A histidine on a strand, flanked by helices and loops, marks the site we are looking at on subunit IIA of a bacterial PTS fructose transporter. Our binder is a nanobody, numbered sequentially rather than by an antibody scheme. Every structure and outcome here comes from computation, not experiment.

The target: MKIVDLLSPAAIVPNLQATNKKAALEELADAIVGVEKDLDRQEVIGVLQERERLGSTGIGEGVAIPHGKLKDIDKLLISFGRSDSGVEFDSMDGKPARLFFLLLAPEESVGVHLKTLARISKLLKNSAVRRRLLDAPNGEEIYRVIGEEEEKL

The starting nanobody: QVQLVESGGGSVQAGGSLRLSCAASGQTSSILSMGWFRQAPGKEREGVAALLLELGVAYYADSVKGRFTVSLDNAKNTVYLQMNSLKPEDTALYYCAAARGTLKRPLRPRGYDYWGQGTQVTVSA

Modelled complex:
């Protein structure tokens, strides 16, 4: 499953206002809740925070991939966020996170979400891809860049 | 609750290759990080490579970058360390370790919850 097939353009937050982990998770969760009607905002935030308690999903080089499993959904849900100023996300390299993919998976999924997480991680490991995403002028260009660079995986 | 069993150690000449395996059993669904560590006699245990299992992100000590590769076989619950271009300085007892969370410093032993008993790697000049 391609990332752009799971990501709604309406779930892209090109200018995150958050400066810390809690606020960033809330802002990204709001983007998903805004496009997927039957979600409970507090439940979404809760599963993300619960996963973060096992250790930060900020993998370094400005990238974080917060994720969690959620009851009562039947497909993977993704949002994307970018912060120009950076978010204090307790990342593994101690630096702020600037590019975010948030992923919610069905609670009963086995391994399917891991393939998508690995694909996102592989995409964002490329420094040229990160630069293109940081330099994109708006959410529409962010979506286009993701689709183009994903084809090269 | 989790058992880790290393294998694949042995003796090899400098320039050679070895592949270490770490088979995990038990409650492995709780494991989010795995690492390879080594300890030479009289020295502290040092991190060699680590893998964040969910995200597939690997970290390497500077002394092994470009020579060692860590990978995961999800179907077998096994993490591998491919060691190429081996040097006598790589001689050590190699340990597999696993953690229930992601670690800020995955190449440091602190934070790993489970440890294997180690497999010896000896590299002769």
């Amino acid at each position: 499953m391609k990332i752009v097939d799971l990501l709604s353009p309406a779930a892209i937050v090109p200018n995150l206002q958050a400066t810390n982990k809690k606020a960033a998770l809330e802002e990204l969760a709001d983007a998903i809740v805004g496009v997927e009607k039957d979600l409970d905002r507090q439940e979404v935030i809760g599963v993300l925070q619960e996963r973060e308690r096992l250790g930060s999903t900020g993998i370094g080089e400005g990238v974080a991939i917060p994720h969690g499993k959620l009851k009562d959904i039947d497909k993977l849900l993704i949002s994307f966020g970018r912060s120009d100023s950076g978010v204090e996300f307790d990342s593994m390299d101690g630096k702020p996170a600037r590019l975010f993919f948030l992923l919610l998976a069905p609670e009963e999924s086995v391994g399917v979400h891991l393939k998508t997480l690995a694909r996102i991680s592989k995409l964002l490991k490329n420094s040229a891809v990160r630069r293109r995403l940081l330099d994109a002028p708006n959410g529409e260009e962010i979506y286009r860049v993701i689709g183009e660079e994903e084809e090269k995986l | 609750q989790v058992q880790l069993v290393e294998s694949g150690g042995g003796s090899v000449q400098a320039g050679g290759s070895l592949r270490l395996s770490c088979a995990a059993s038990g409650q492995t669904s709780s494991i989010l990080s795995m690492g390879w560590f080594r300890q030479a006699p009289g020295k502290e245990r040092e991190g060699v490579a680590a893998l964040l299992l969910e995200l597939g992100v690997a970290y390497y000590a500077d002394s092994v970058k470009g020579r060692f590769t860590v990978s995961l076989d999800n179907a077998k619950n096994t993490v591998y360390l491919q060691m190429n271009s081996l040097k006598p300085e790589d001689t050590a007892l190699y340990y597999c370790a696993a953690a229930r969370g992601t670690l800020k410093r995955p190449l440091r032993p602190r934070g790993y919850d489970y440890w294997g008993q180690g497999t010896q790697v000896t590299v002769s000049a």

## Design 1: a lysine in CDR3

We begin with Lys104→Phe. This binder lysine lies against the target's Asp90 and forms a salt bridge with it. What the mutation does, basically, is sharply reduce predicted binding. No reliable complex emerges, probably because an aromatic ring cannot supply the charge that complements the aspartate.

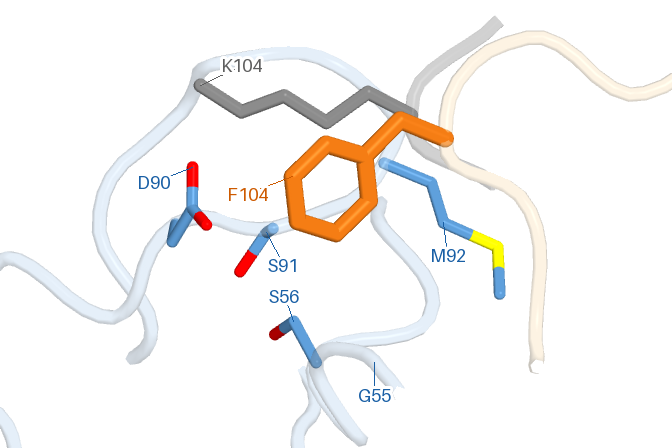
Lys104→Phe near the target's Asp90 and Met92, with the old side chain gray, the new one orange and target residues blue. Dashes in these pictures mark polar contacts in a single prediction; the text goes by what most predictions agree on, which may be fewer bonds.

## Design 2: across CDR2

Next comes Leu52→Val/Glu54→Arg/Leu55→Ala/Tyr59→Ala. The binder's Leu52 and Tyr59 rest on the target's Met92, and the tyrosine hydrogen-bonds to the target's Ile59 backbone. Our Glu54 pairs with the target's Arg51, hydrogen-bonds to His67 and touches Leu114. Our Leu55 meets the target's Ile65 and Leu117, with a backbone hydrogen bond to Ser121.

Scored, this variant gets a predicted verdict of strongly detrimental, and its placement is uncertain. Lost hydrophobic bulk and an arginine facing an arginine are both plausible causes, but we cannot separate them.

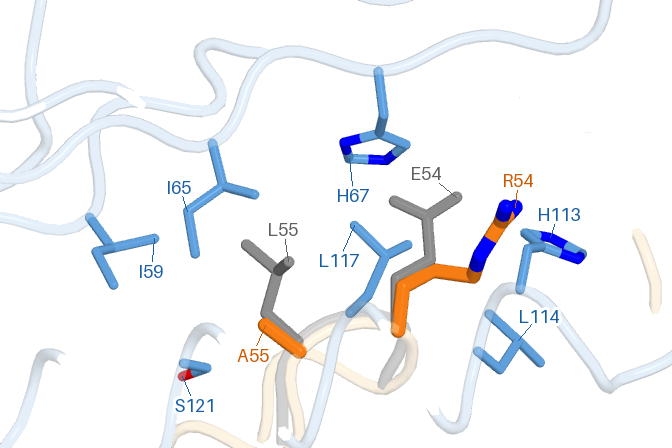
Glu54→Arg and Leu55→Ala, overlaid on the earlier pose, near the target's Ile65, His67, Leu114 and Leu117.

## Design 3: CDR1 and CDR3

In Leu32→Ala/Arg100→Leu, both original binder residues reach the target's Leu54, the leucine firmly and the arginine only faintly. Our model suggests that the pair greatly hinders recognition of the target. With no dependable structure, lost leucine-to-leucine packing is a reasonable guess, though either mutation could be responsible.

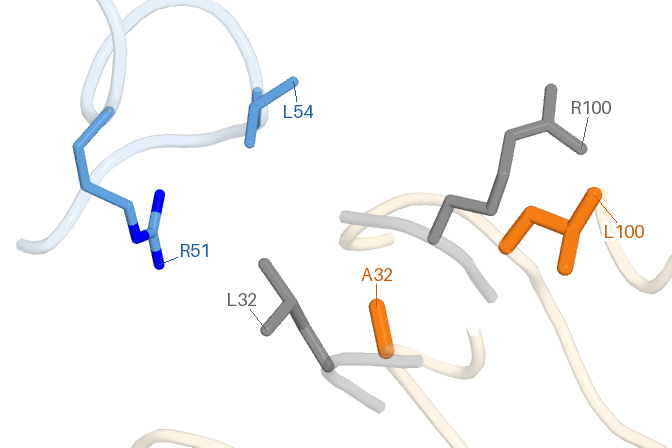
Leu32→Ala and Arg100→Leu beside the target's Arg51 and Leu54.

## Design 4: an aspartate in CDR3

Asp113→Ala removes a charge from a binder position with no lasting target contact. The modelled interaction gains strength over the running best, so we carry the mutation forward. The alanine makes no lasting contact either, which leaves the gain unexplained.

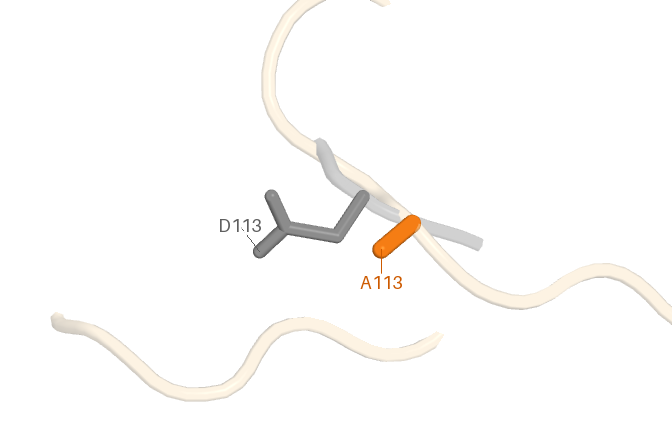
Asp113→Ala, with no target residue close enough to draw.

## Design 5: two CDR3 side chains

Now take Thr102→Met/Lys104→Thr. The binder's threonine sits against the target's Gly55 and shares a backbone-to-backbone hydrogen bond with its Leu54, while the lysine pairs with the target's Asp90. What these mutations do is cut predicted binding severely, leaving no convincing arrangement. Losing the salt bridge would fit Design 1, but the longer methionine may also crowd the target's loop.

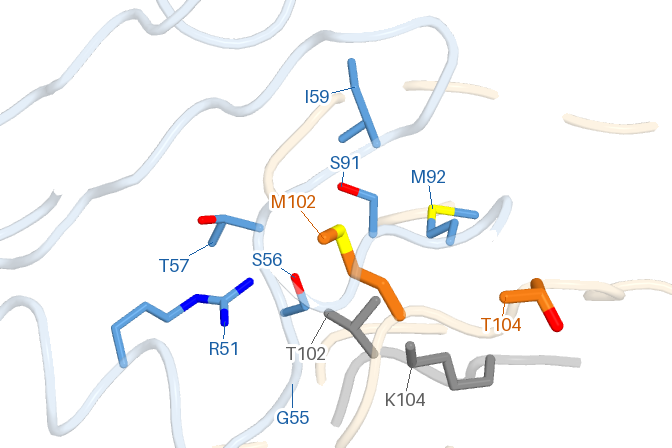
Thr102→Met and Lys104→Thr near the target's Gly55, Ser56 and Met92.

## Design 6: position 32 alone

Leu32→Thr changes only the CDR1 residue that leans on the target's Leu54. The computed verdict is heavily detrimental, and the model cannot settle on a complex. Threonine is shorter and more polar, so this hydrophobic contact probably needs leucine's reach and greasy surface.

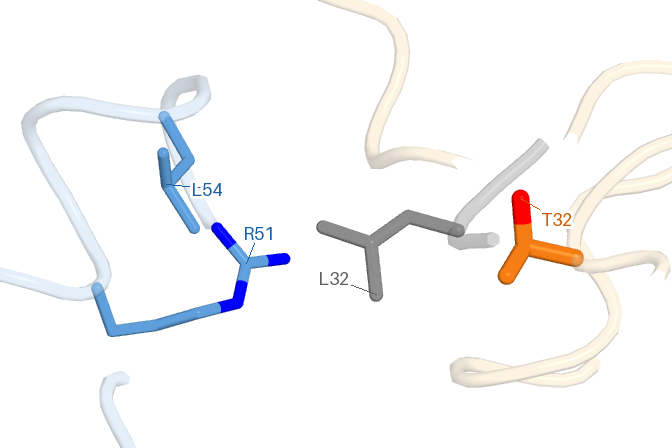
Leu32→Thr beside the target's Arg51 and Leu54.

## Design 7: neighbours in CDR3

With Thr102→Ile/Leu103→Phe, we replace the binder threonine lying along the target's Leu54 and Gly55, and a leucine that grazes its Met92. Our model suggests that this hinders recognition, though less drastically than the previous design.

Our Ile102 keeps the backbone hydrogen bond but contacts the target's Met92 instead of Gly55, and our Phe103 still only grazes the methionine. The extra bulk at either position may fit less well.

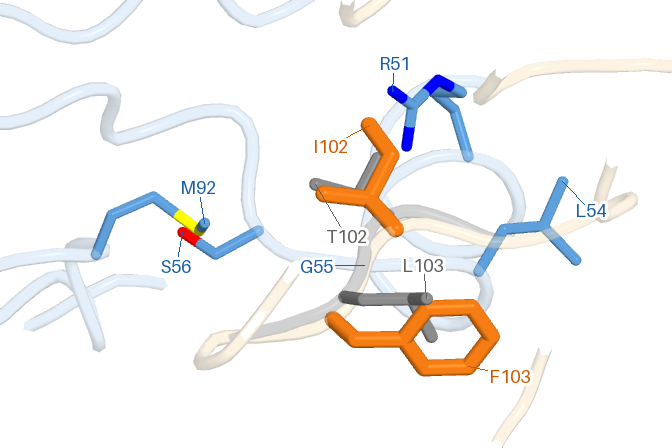
Thr102→Ile and Leu103→Phe near the target's Leu54, Gly55 and Met92.

## Design 8: the CDR2 glutamate

Glu54→Gly removes the binder side chain that engages the target's Arg51, His67 and Leu114. The predicted interaction loses a great deal of strength against the running best, and no trustworthy pose remains. Losing a salt bridge, a hydrogen bond and packing together is the likely reason, although glycine may also loosen the loop.

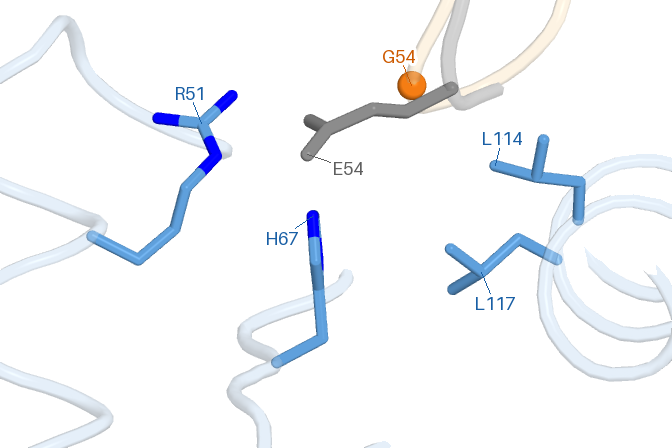
Glu54→Gly, overlaid on the earlier pose, near the target's Arg51, His67 and Leu114.

## Design 9: two charged positions

Glu54→Ile/Lys104→Tyr replaces the binder's partners for the target's Arg51 and Asp90. What this does, in the prediction, is greatly reduce binding. The nanobody finds no clear placement, presumably because uncharged bulk can stand in for neither salt bridge.

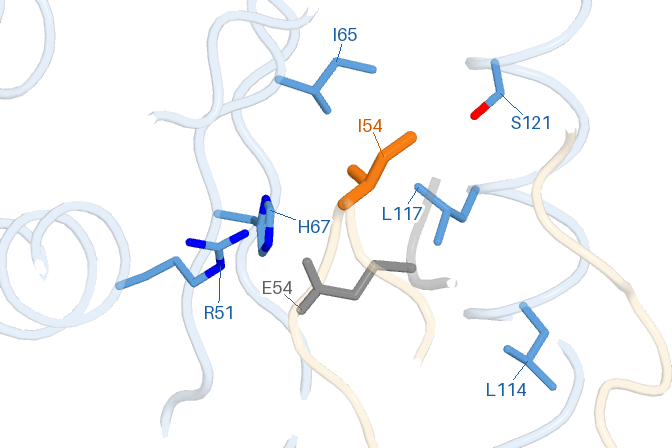
Glu54→Ile near the target's Arg51, His67 and Leu114.

## Design 10: a leucine in CDR2

Leu52→Asp alters a binder residue that rests on the target's Met92. Once scored, the variant is predicted to be highly detrimental, with no credible complex. A carboxylate is costly to bury, and it probably makes a poor neighbour for methionine.

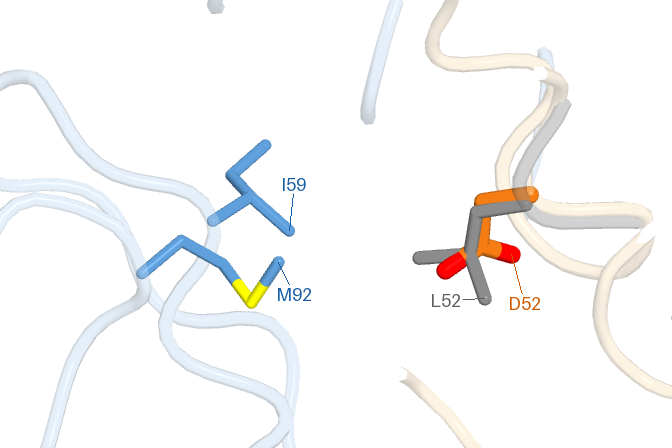
Leu52→Asp near the target's Ile59 and Met92.

## Design 11: all three loops

Here we have Leu32→Val/Glu54→Lys/Thr102→His/Leu103→Phe. On the target, the original residues meet, respectively, Leu54; Arg51, His67 and Leu114; Leu54 and Gly55; and, faintly, Met92. Our model suggests that the combination badly hinders recognition, and it offers no firm structure. Reversing the charge opposite the target's Arg51 is one suspect among four.

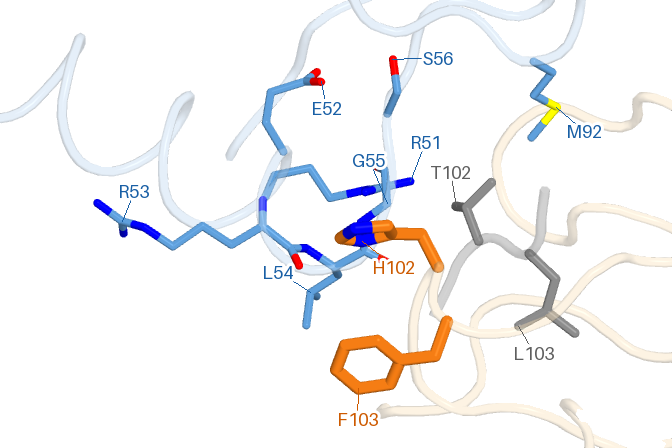
Thr102→His and Leu103→Phe, overlaid on the earlier pose, near the target's Leu54, Gly55 and Met92.

## Design 12: CDR2 and CDR3

Glu54→Tyr/Tyr59→Met/Gly101→Asn/Lys104→Asn changes both of the binder's salt-bridging residues, the tyrosine on the target's Met92 and a glycine brushing its Leu54. The computed interaction is far weaker than that of the running best. The pose is unresolved; the missing charge pairs could account for this, though nothing here isolates them.

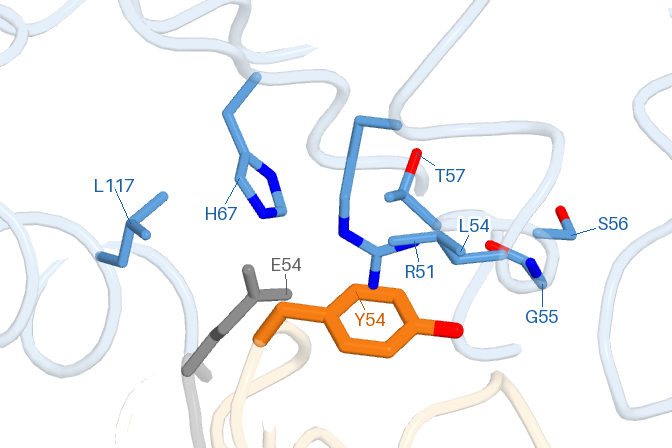
Glu54→Tyr, overlaid on the earlier pose, near the target's Arg51 and His67.

## Design 13: positions 56 and 103

Consider Gly56→Leu/Leu103→Pro. The binder's CDR2 glycine has no consistent target contact, and its CDR3 leucine only skims the target's Met92. What the pair does, basically, is boost predicted binding by a large margin, and both mutations join the running best.

Our Leu56 now packs against the target's Ala118, plausibly extending the hydrophobic contact along that helix. Our Pro103 still just skims the methionine, but may stiffen CDR3. We cannot divide the credit.

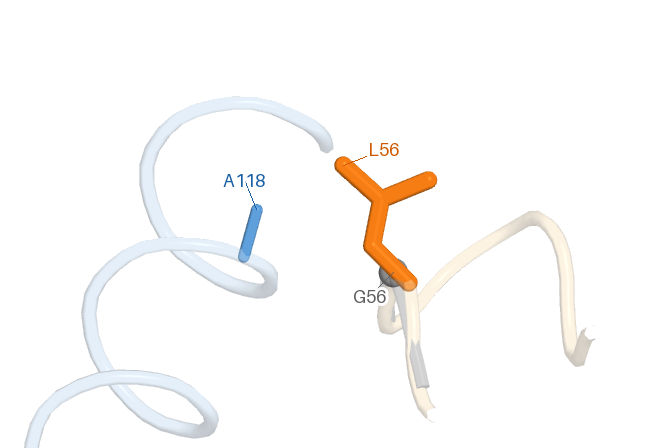
Gly56→Leu beside the target's Ala118.

## Design 14: CDR1 and three CDR3 positions

Next is Met34→Val/Gly101→Thr/Thr102→Val/Pro106→Leu. The binder's Met34 makes no persistent contact, and its Gly101 brushes the target's Leu54. Our Thr102 bonds to that leucine's backbone and lies against the target's Gly55 and Met92, while our Pro106 also touches the methionine. The predicted verdict is beneficial, and we keep all four.

The contacts stay essentially the same, so they do not explain the gain. Valine has threonine's shape without the hydroxyl, which may suit the methionine, but no mutation is tested alone.

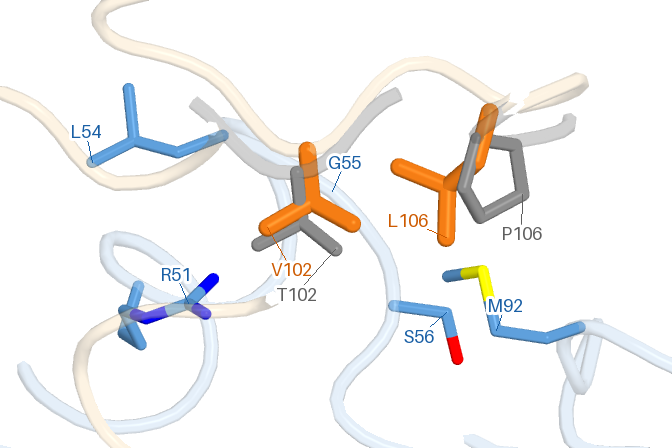
Thr102→Val and Pro106→Leu near the target's Leu54, Gly55 and Met92.

## Design 15: position 101 alone

Thr101→Val swaps a hydroxyl for a methyl where the binder lightly touches the target's Leu54. Our model suggests that recognition is essentially unaffected, so the threonine stays. Valine does pack more fully against the leucine, but that contact apparently adds little.

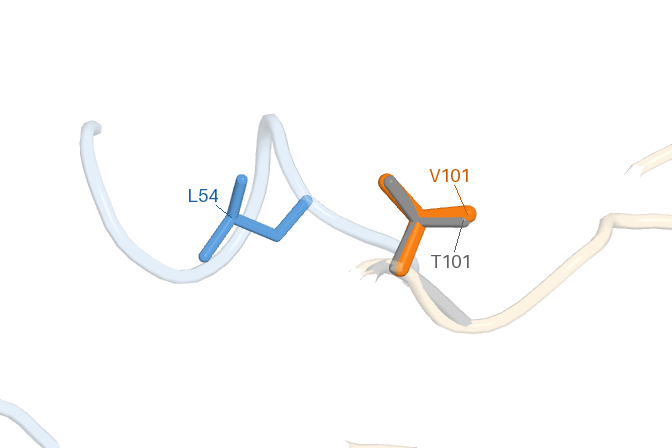
Thr101→Val beside the target's Leu54.

## What the target asks for

The best overall is Design 14, carrying Met34→Val/Gly56→Leu/Gly101→Thr/Thr102→Val/Leu103→Pro/Pro106→Leu/Asp113→Ala. Its modelled interface is confident, and its predicted binding far exceeds that of the start.

Its sequence: QVQLVESGGGSVQAGGSLRLSCAASGQTSSILSVGWFRQAPGKEREGVAALLLELLVAYYADSVKGRFTVSLDNAKNTVYLQMNSLKPEDTALYYCAAARTVPKRLLRPRGYAYWGQGTQVTVSA

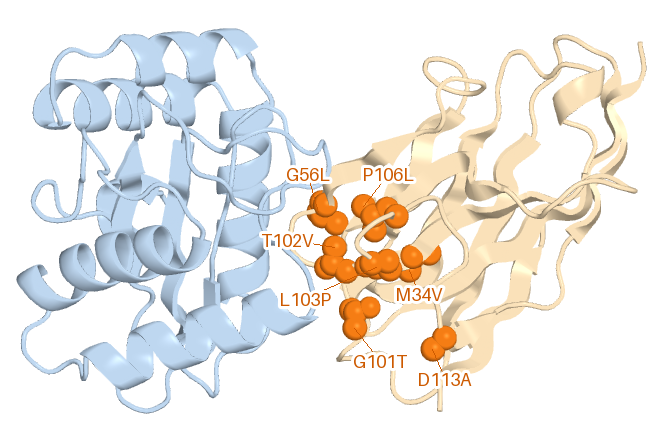
The final complex, with the target pale blue, the binder pale orange and side chains that differ from the start as orange spheres.

The predictions favor two charged anchors on the binder: Glu54 for the target's Arg51 and His67, and Lys104 for its Asp90. Around them, they favor leucines at binder positions 32, 55 and 56, facing the target's Leu54, its Ile65 and Leu117, and its Ala118, respectively. The binder's Val57 and Tyr59 meet the target's Ile59, while our Tyr59, Val102 and Leu106 gather around its Met92. A compact side chain appears to suit binder position 102, whose backbone bonds to the target's Leu54. Several of these preferences rest on modelled contacts or combined mutations rather than single tests.

The predictions argue against neutralizing or reversing either anchor, shortening the binder's Leu32, putting an acid at its position 52 and, less certainly, adding bulk across its positions 102 and 103.